User: The target is a DUF1330 domain-containing protein from Prochlorococcus, and the binder is a nanobody.

Target sequence: MSKGYWIVTTTVTNPEGFGEYVQGFTTWIQSIGGKVAAKDLDAKTVEGKGGHLAVIIEFPSKEVASEAYNRADYQELSKLRWANSSETNITIMNGSVTH

Starting nanobody: QLQLVESGGGLVQAGGSLRLSCTASGFTYPMGWFRQGPGKEREFVASIRWSGDSTYYADSVKGRFTISRDNAKNTLYLQMNSLKSEDTAVYYCAAWGLPPGPGLYITVYWGKGTRVTVSS

Folding the sequences together gives this model.
Amino acid sequence: MSKGYWIVTTTVTNPEGFGEYVQGFTTWIQSIGGKVAAKDLDAKTVEGKGGHLAVIIEFPSKEVASEAYNRADYQELSKLRWANSSETNITIMNGSVTH
Amino acid sequence: QLQLVESGGGLVQAGGSLRLSCTASGFTYPMGWFRQGPGKEREFVASIRWSGDSTYYADSVKGRFTISRDNAKNTLYLQMNSLKSEDTAVYYCAAWGLPPGPGLYITVYWGKGTRVTVSS
């Protein structure tokens, strides 16, 4: 069974308000079976437009990852992200198994 | 404890230039400049990776402001050109990091600020 992922890049515009978001996000993601698989606040975008914060979130499946974004509780929490970051990209993908 | 000390603020006429400096401990953090105008919330101005090779700017300052750092001197700079009255604010130096371990938490270190006033 394939895992699902959010591939996230963003630029933090207000670290204090963004800190509130990530605090709530950390608790919320655990409640739905997700986890932070990778994080880097000094990420380098070498092509395209990204930000200095890069995060990979792992979910039990792509369906869970997709549904997570549309949940009412996440959309309410994401208001803190919208207000305190810019140039956000979130891509939802599955982790295809390669042999 | 990380300490951030800003300098270089002052009164300048519109169209003028100022260079802000911020001295910090030798931490390997991304750093940036923020500002807070009268009656407004603090807003992002610019940030720079520790290595200095990637920079990010708010749209309102892009093309006019340049952020840079000299890690040998533990100093962050903001060159502000073509200043406008709306650039009037207290400018804050900041550094932030993600501690190791599980979860996604941000630690932020702020300077005390330096005032910039742009007269018309």

What is the site like?

Model: It spans a target helix carrying P15, F18, V22, F25 and T26, strands carrying V36, K39, H52 and V55, and a loop from L41 to K44. Numbering is sequential along each chain, not by an antibody scheme. All structures and binding effects here come from evaluating modelled complexes, and none is measured.

User: What does Y56L do to the nanobody?

Model: It is computed to be neutral. The binder's tyrosine lies against target T11, G51 and H52, while the smaller leucine reaches only T11, so the ring's extra contacts seem dispensable here. The starting design remains the incumbent, the best so far, on which each candidate is built.

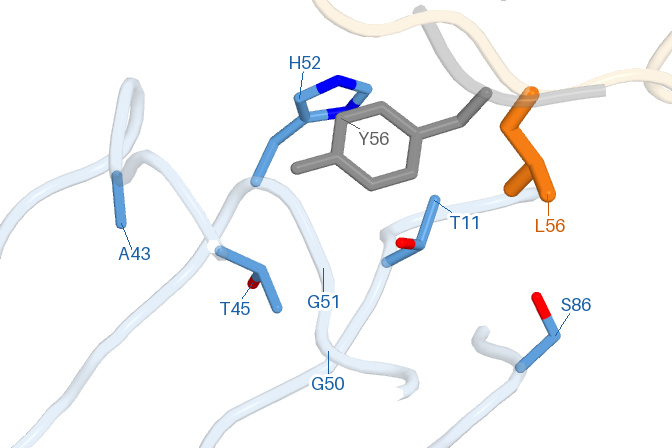
Y56L near target T11, G51 and H52, with the old side chain gray, the new one orange and target residues blue. These views use one predicted model apiece and draw its polar contacts as dashes; a bond that most other predictions lack is treated as absent in the text.

User: And P102W?

Model: The calculation disfavors it. The proline only grazes target K39, and with tryptophan the complex cannot be modelled reliably. Proline may help shape this binder loop, but the contacts do not settle that.

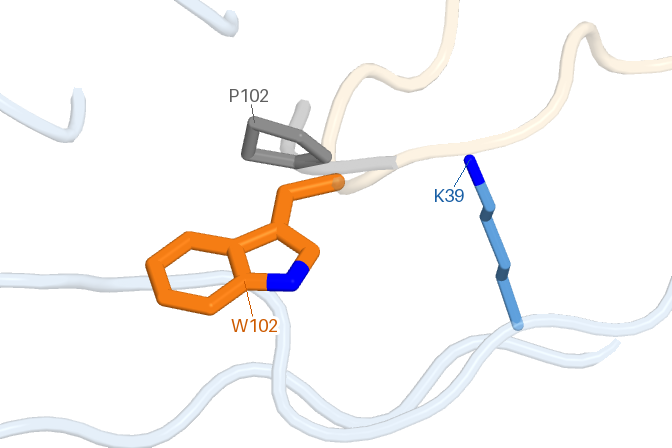
P102W beside target K39.

User: What about G97I+L104D+V108W?

Model: This candidate is expected to hurt. In the incumbent, G97 skims target L41, L104 rests against V22, K39 and V55, and V108 meets P15. No dependable arrangement emerges afterward. Added bulk or charge could be responsible, and no single replacement can be blamed.

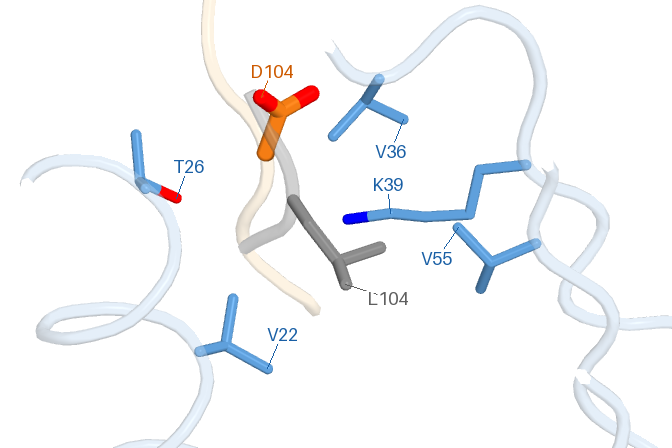
L104D among target V22, K39 and V55.

User: How does R49E+G101W+Y105L fare?

Model: It is computed to be strongly unfavorable. Binder R49 forms a salt bridge with target D42, the G101 backbone hydrogen-bonds to K39, and Y105 leans on T26. Glutamate might repel D42 and tryptophan might strain the loop, but the new placement is too uncertain to tell.

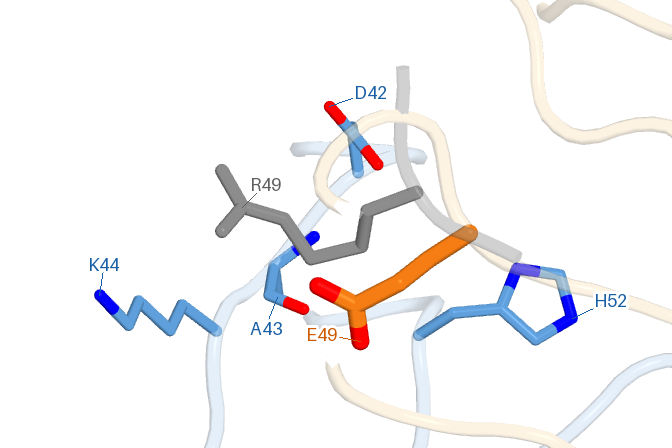
R49E near target D42, A43 and K44.

User: W96Y+G103E+Y105W?

Model: The combination is disfavored. Binder W96 ordinarily touches target P15, L41 and H52, the G103 backbone bonds to K39, and Y105 meets T26. Without a trustworthy model of the altered complex, the cause stays open.

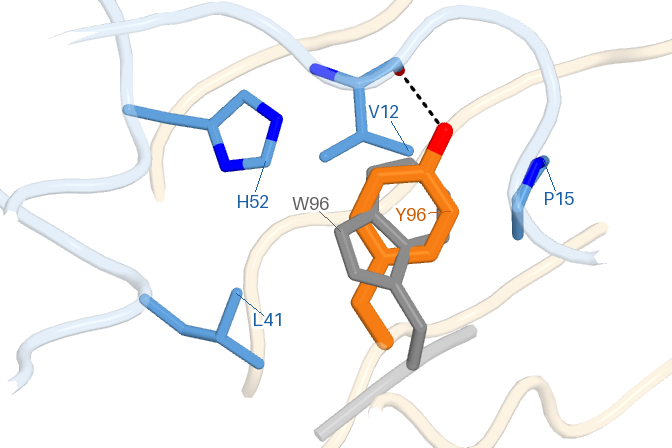
W96Y near target P15, L41 and H52.

User: What happens with L104I?

Model: Little change is expected, so it is not kept. Isoleucine holds on to target V22 and V55 and adds F25 and V36, but gives up K39 and a backbone hydrogen bond to T26. It looks like an even trade.

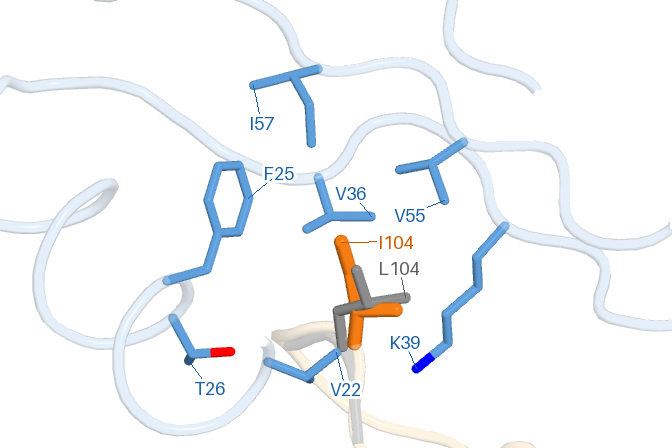
L104I among target V22, F25, V36 and V55.

User: And G103Y+L104S?

Model: The calculation is indifferent to it. Binder Y103 finds no lasting partner, and S104 exchanges leucine's nonpolar contacts for a hydrogen bond to target K39. The backbone bonds from positions 101 and 103 to K39 also vanish. The contacts do not explain why these losses cost so little.

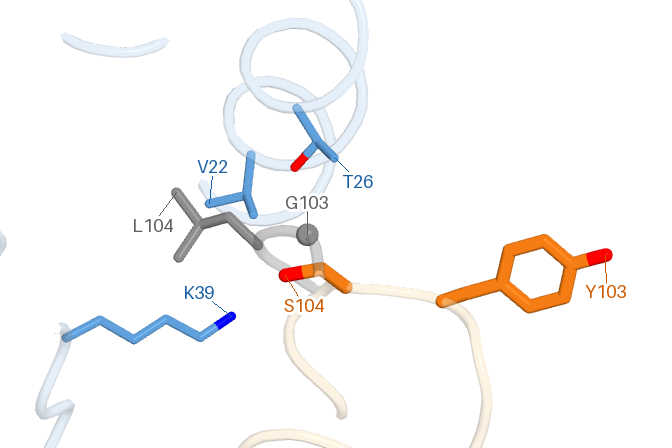
G103Y+L104S near target V22, T26 and K39, with the old binder laid onto the new pose.

User: What does I106L do?

Model: It is computed to make no real difference. Leucine extends the contact from target F18 to P15 and G19 along the helix, while binder L98 loses target D40. The starting design is still the incumbent.

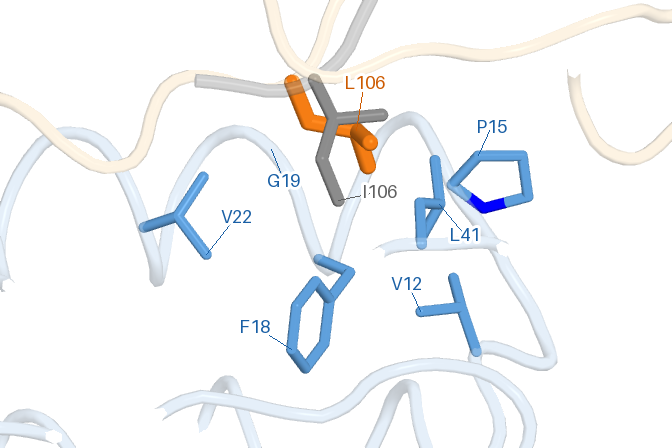
I106L against target P15, F18 and G19.

User: How about R49N+L104I+I106L?

Model: This is expected to help, and it becomes the incumbent. Binder N49 rests on target H52, giving up arginine's salt bridge to D42 but also removing a positive charge near K44. I104 reaches V22, F25, V36 and V55 with its backbone bond to T26 intact, and L106 covers P15, F18 and G19. Binder Y56 gains target T13 and S86. The replacements at 104 and 106 are each neutral alone, which suggests either R49N or cooperation among them.

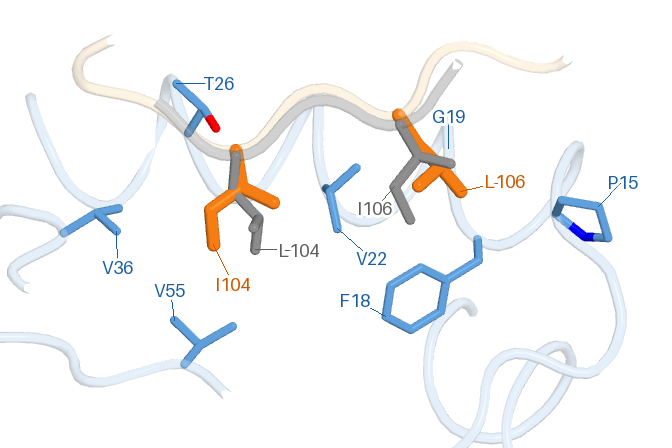
L104I+I106L near target P15, F18, V22 and V55.

User: From there, what about D53E+G103H+I104D?

Model: It is computed to be unfavorable. Binder E53 and D104 gain salt bridges to target K44 and K39 respectively, but H103 loses the backbone bond to K39, and isoleucine's hydrophobic contacts disappear. Charged groups pay to shed water, so the new pairs may not cover the losses.

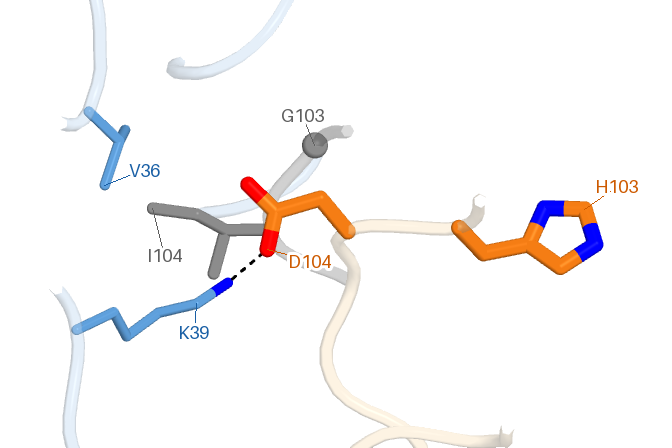
G103H+I104D near target V36 and K39, with the old binder laid onto the new pose.

User: And I104E alone?

Model: That is expected to hurt. Glutamate only brushes target V22, T26 and K39, where isoleucine fills a nonpolar patch. Binder W96 also loses target L41, and binder Y105 loses T26. The patch appears to suit a carboxylate poorly, even with a lysine nearby.

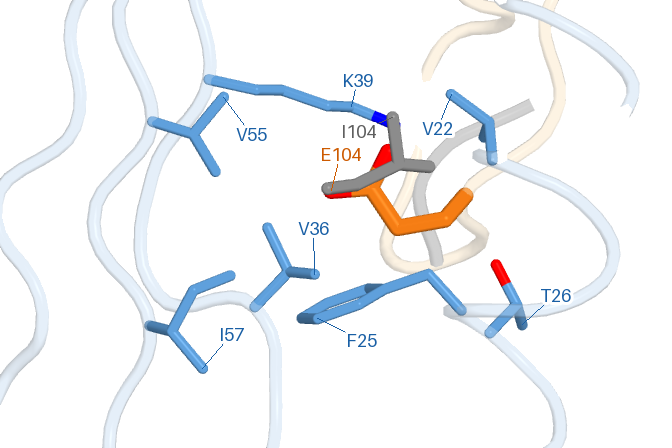
I104E near target V22, T26 and K39.

User: What about I104F?

Model: The calculation favors it, making it the incumbent. Phenylalanine keeps all of isoleucine's contacts and adds target K39, plausibly because the ring covers more of the patch. Elsewhere, binder F34, S51 and D53 pick up target T13, D42 and K44 respectively, though Y105 leaves T26.

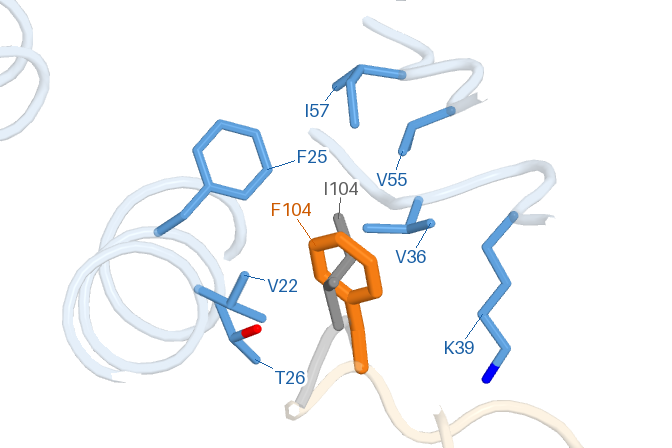
I104F among target V22, F25, V36, K39 and V55.

User: How does F104L compare?

Model: It is disfavored, so F104 stays. Leucine retains target V22, K39 and V55 but falls short of F25 and V36, suggesting that reach matters as well as hydrophobicity.

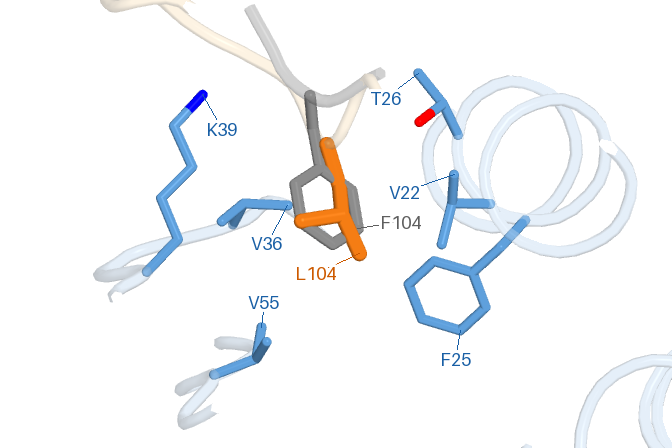
F104L near target V22, F25, V36 and V55.

User: P30T+F104I?

Model: The pair is computed to be favorable, and both replacements enter the incumbent. Binder T30 touches target L41 as proline does and adds a hydrogen bond to its backbone. I104 gives up target K39, while binder S47 and S54 gain hydrogen bonds to target H52. Since phenylalanine beats isoleucine in the earlier comparison, threonine is the likelier contributor, though it is not tested alone.

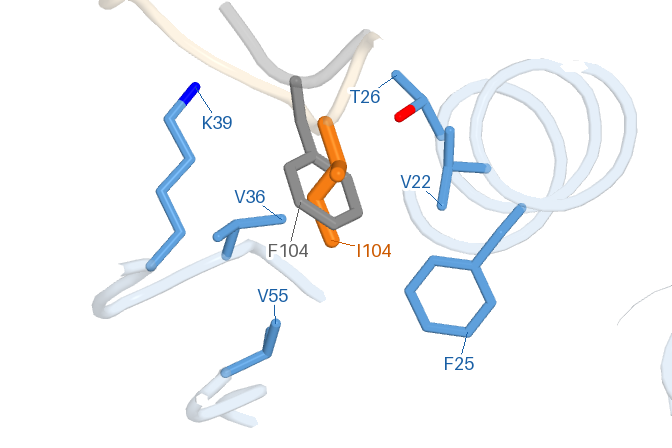
F104I among target V22, F25, V36 and V55.

User: What does P99R do?

Model: It is expected to help and is carried forward. Either residue bonds to target K39 through its backbone, and the arginine side chain shows no target contact. Neighboring binder L98 gains target L53, so releasing proline's constraint may let the loop settle differently, although the contacts give no firm explanation.

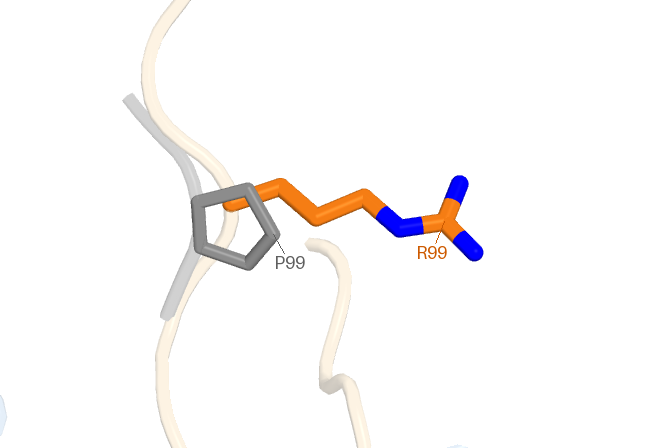
P99R, with no target residue close enough to be drawn.

User: And V108T?

Model: It is computed to be neutral, and valine stays. The similarly shaped side chains both sit against target P15, and the hydroxyl finds no new partner.

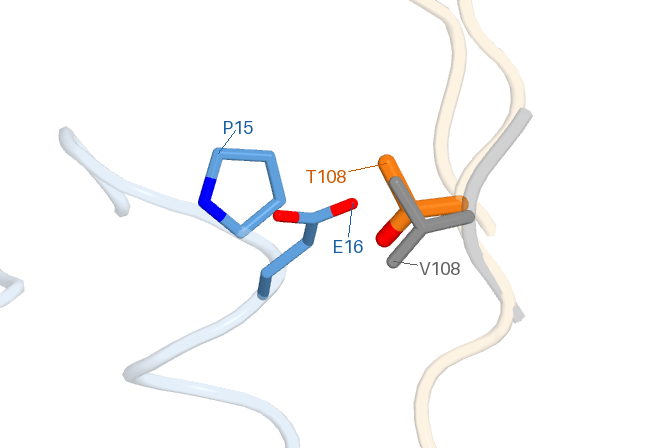
V108T beside target P15 and E16.

User: What about T30F?

Model: The calculation disfavors this candidate. The ring touches target L41 and H52 but loses threonine's hydrogen bond to the L41 backbone. Binder N49 shifts from H52 to D42, and binder W50 loses its hold on D42. The bulk probably disturbs this polar network.

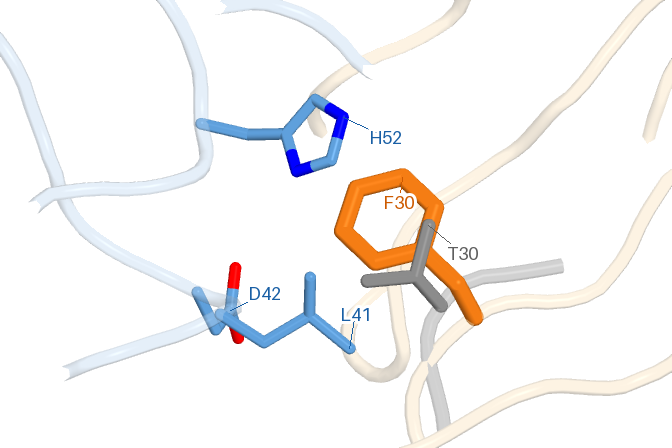
T30F near target L41, D42 and H52.

User: Which design comes out best overall?

Model: The incumbent carrying P30T+R49N+P99R+L104I+I106L. It is predicted to bind far better than the start, and its interface is modelled with confidence.

Final sequence: QLQLVESGGGLVQAGGSLRLSCTASGFTYTMGWFRQGPGKEREFVASINWSGDSTYYADSVKGRFTISRDNAKNTLYLQMNSLKSEDTAVYYCAAWGLRPGPGIYLTVYWGKGTRVTVSS

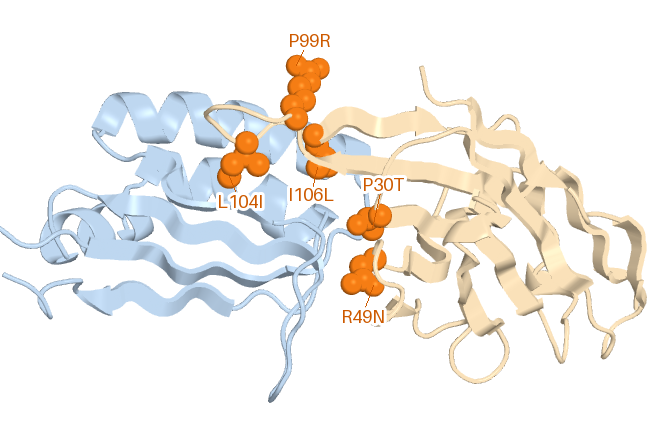
The whole final complex, with the target pale blue, the binder pale orange and side chains that differ from the start as orange spheres.

User: What does this target want from a binder?

Model: The predictions favor a hydrophobic side chain at binder position 104 that reaches target V22, F25, V36 and V55. Isoleucine serves in the best design, although phenylalanine wins the direct comparison and is untested alongside T30. They also favor small polar residues facing target L41, D42 and H52, namely T30 and N49, each adopted as part of a combination, and arginine over proline at 99.

The modelled interface further rests on backbone bonds from binder positions 99, 101 and 103 to target K39, on binder W96 and L106 at the helix, and on binder L98 against the strands and loop. Positions 56, 106 and 108 tolerate the modest replacements tried.

The predictions argue against acidic residues at 104, even though serine is tolerated there alongside Y103, and against bulky aromatics at 30 or 102. They also caution against trading nonpolar packing and backbone bonds for new salt bridges.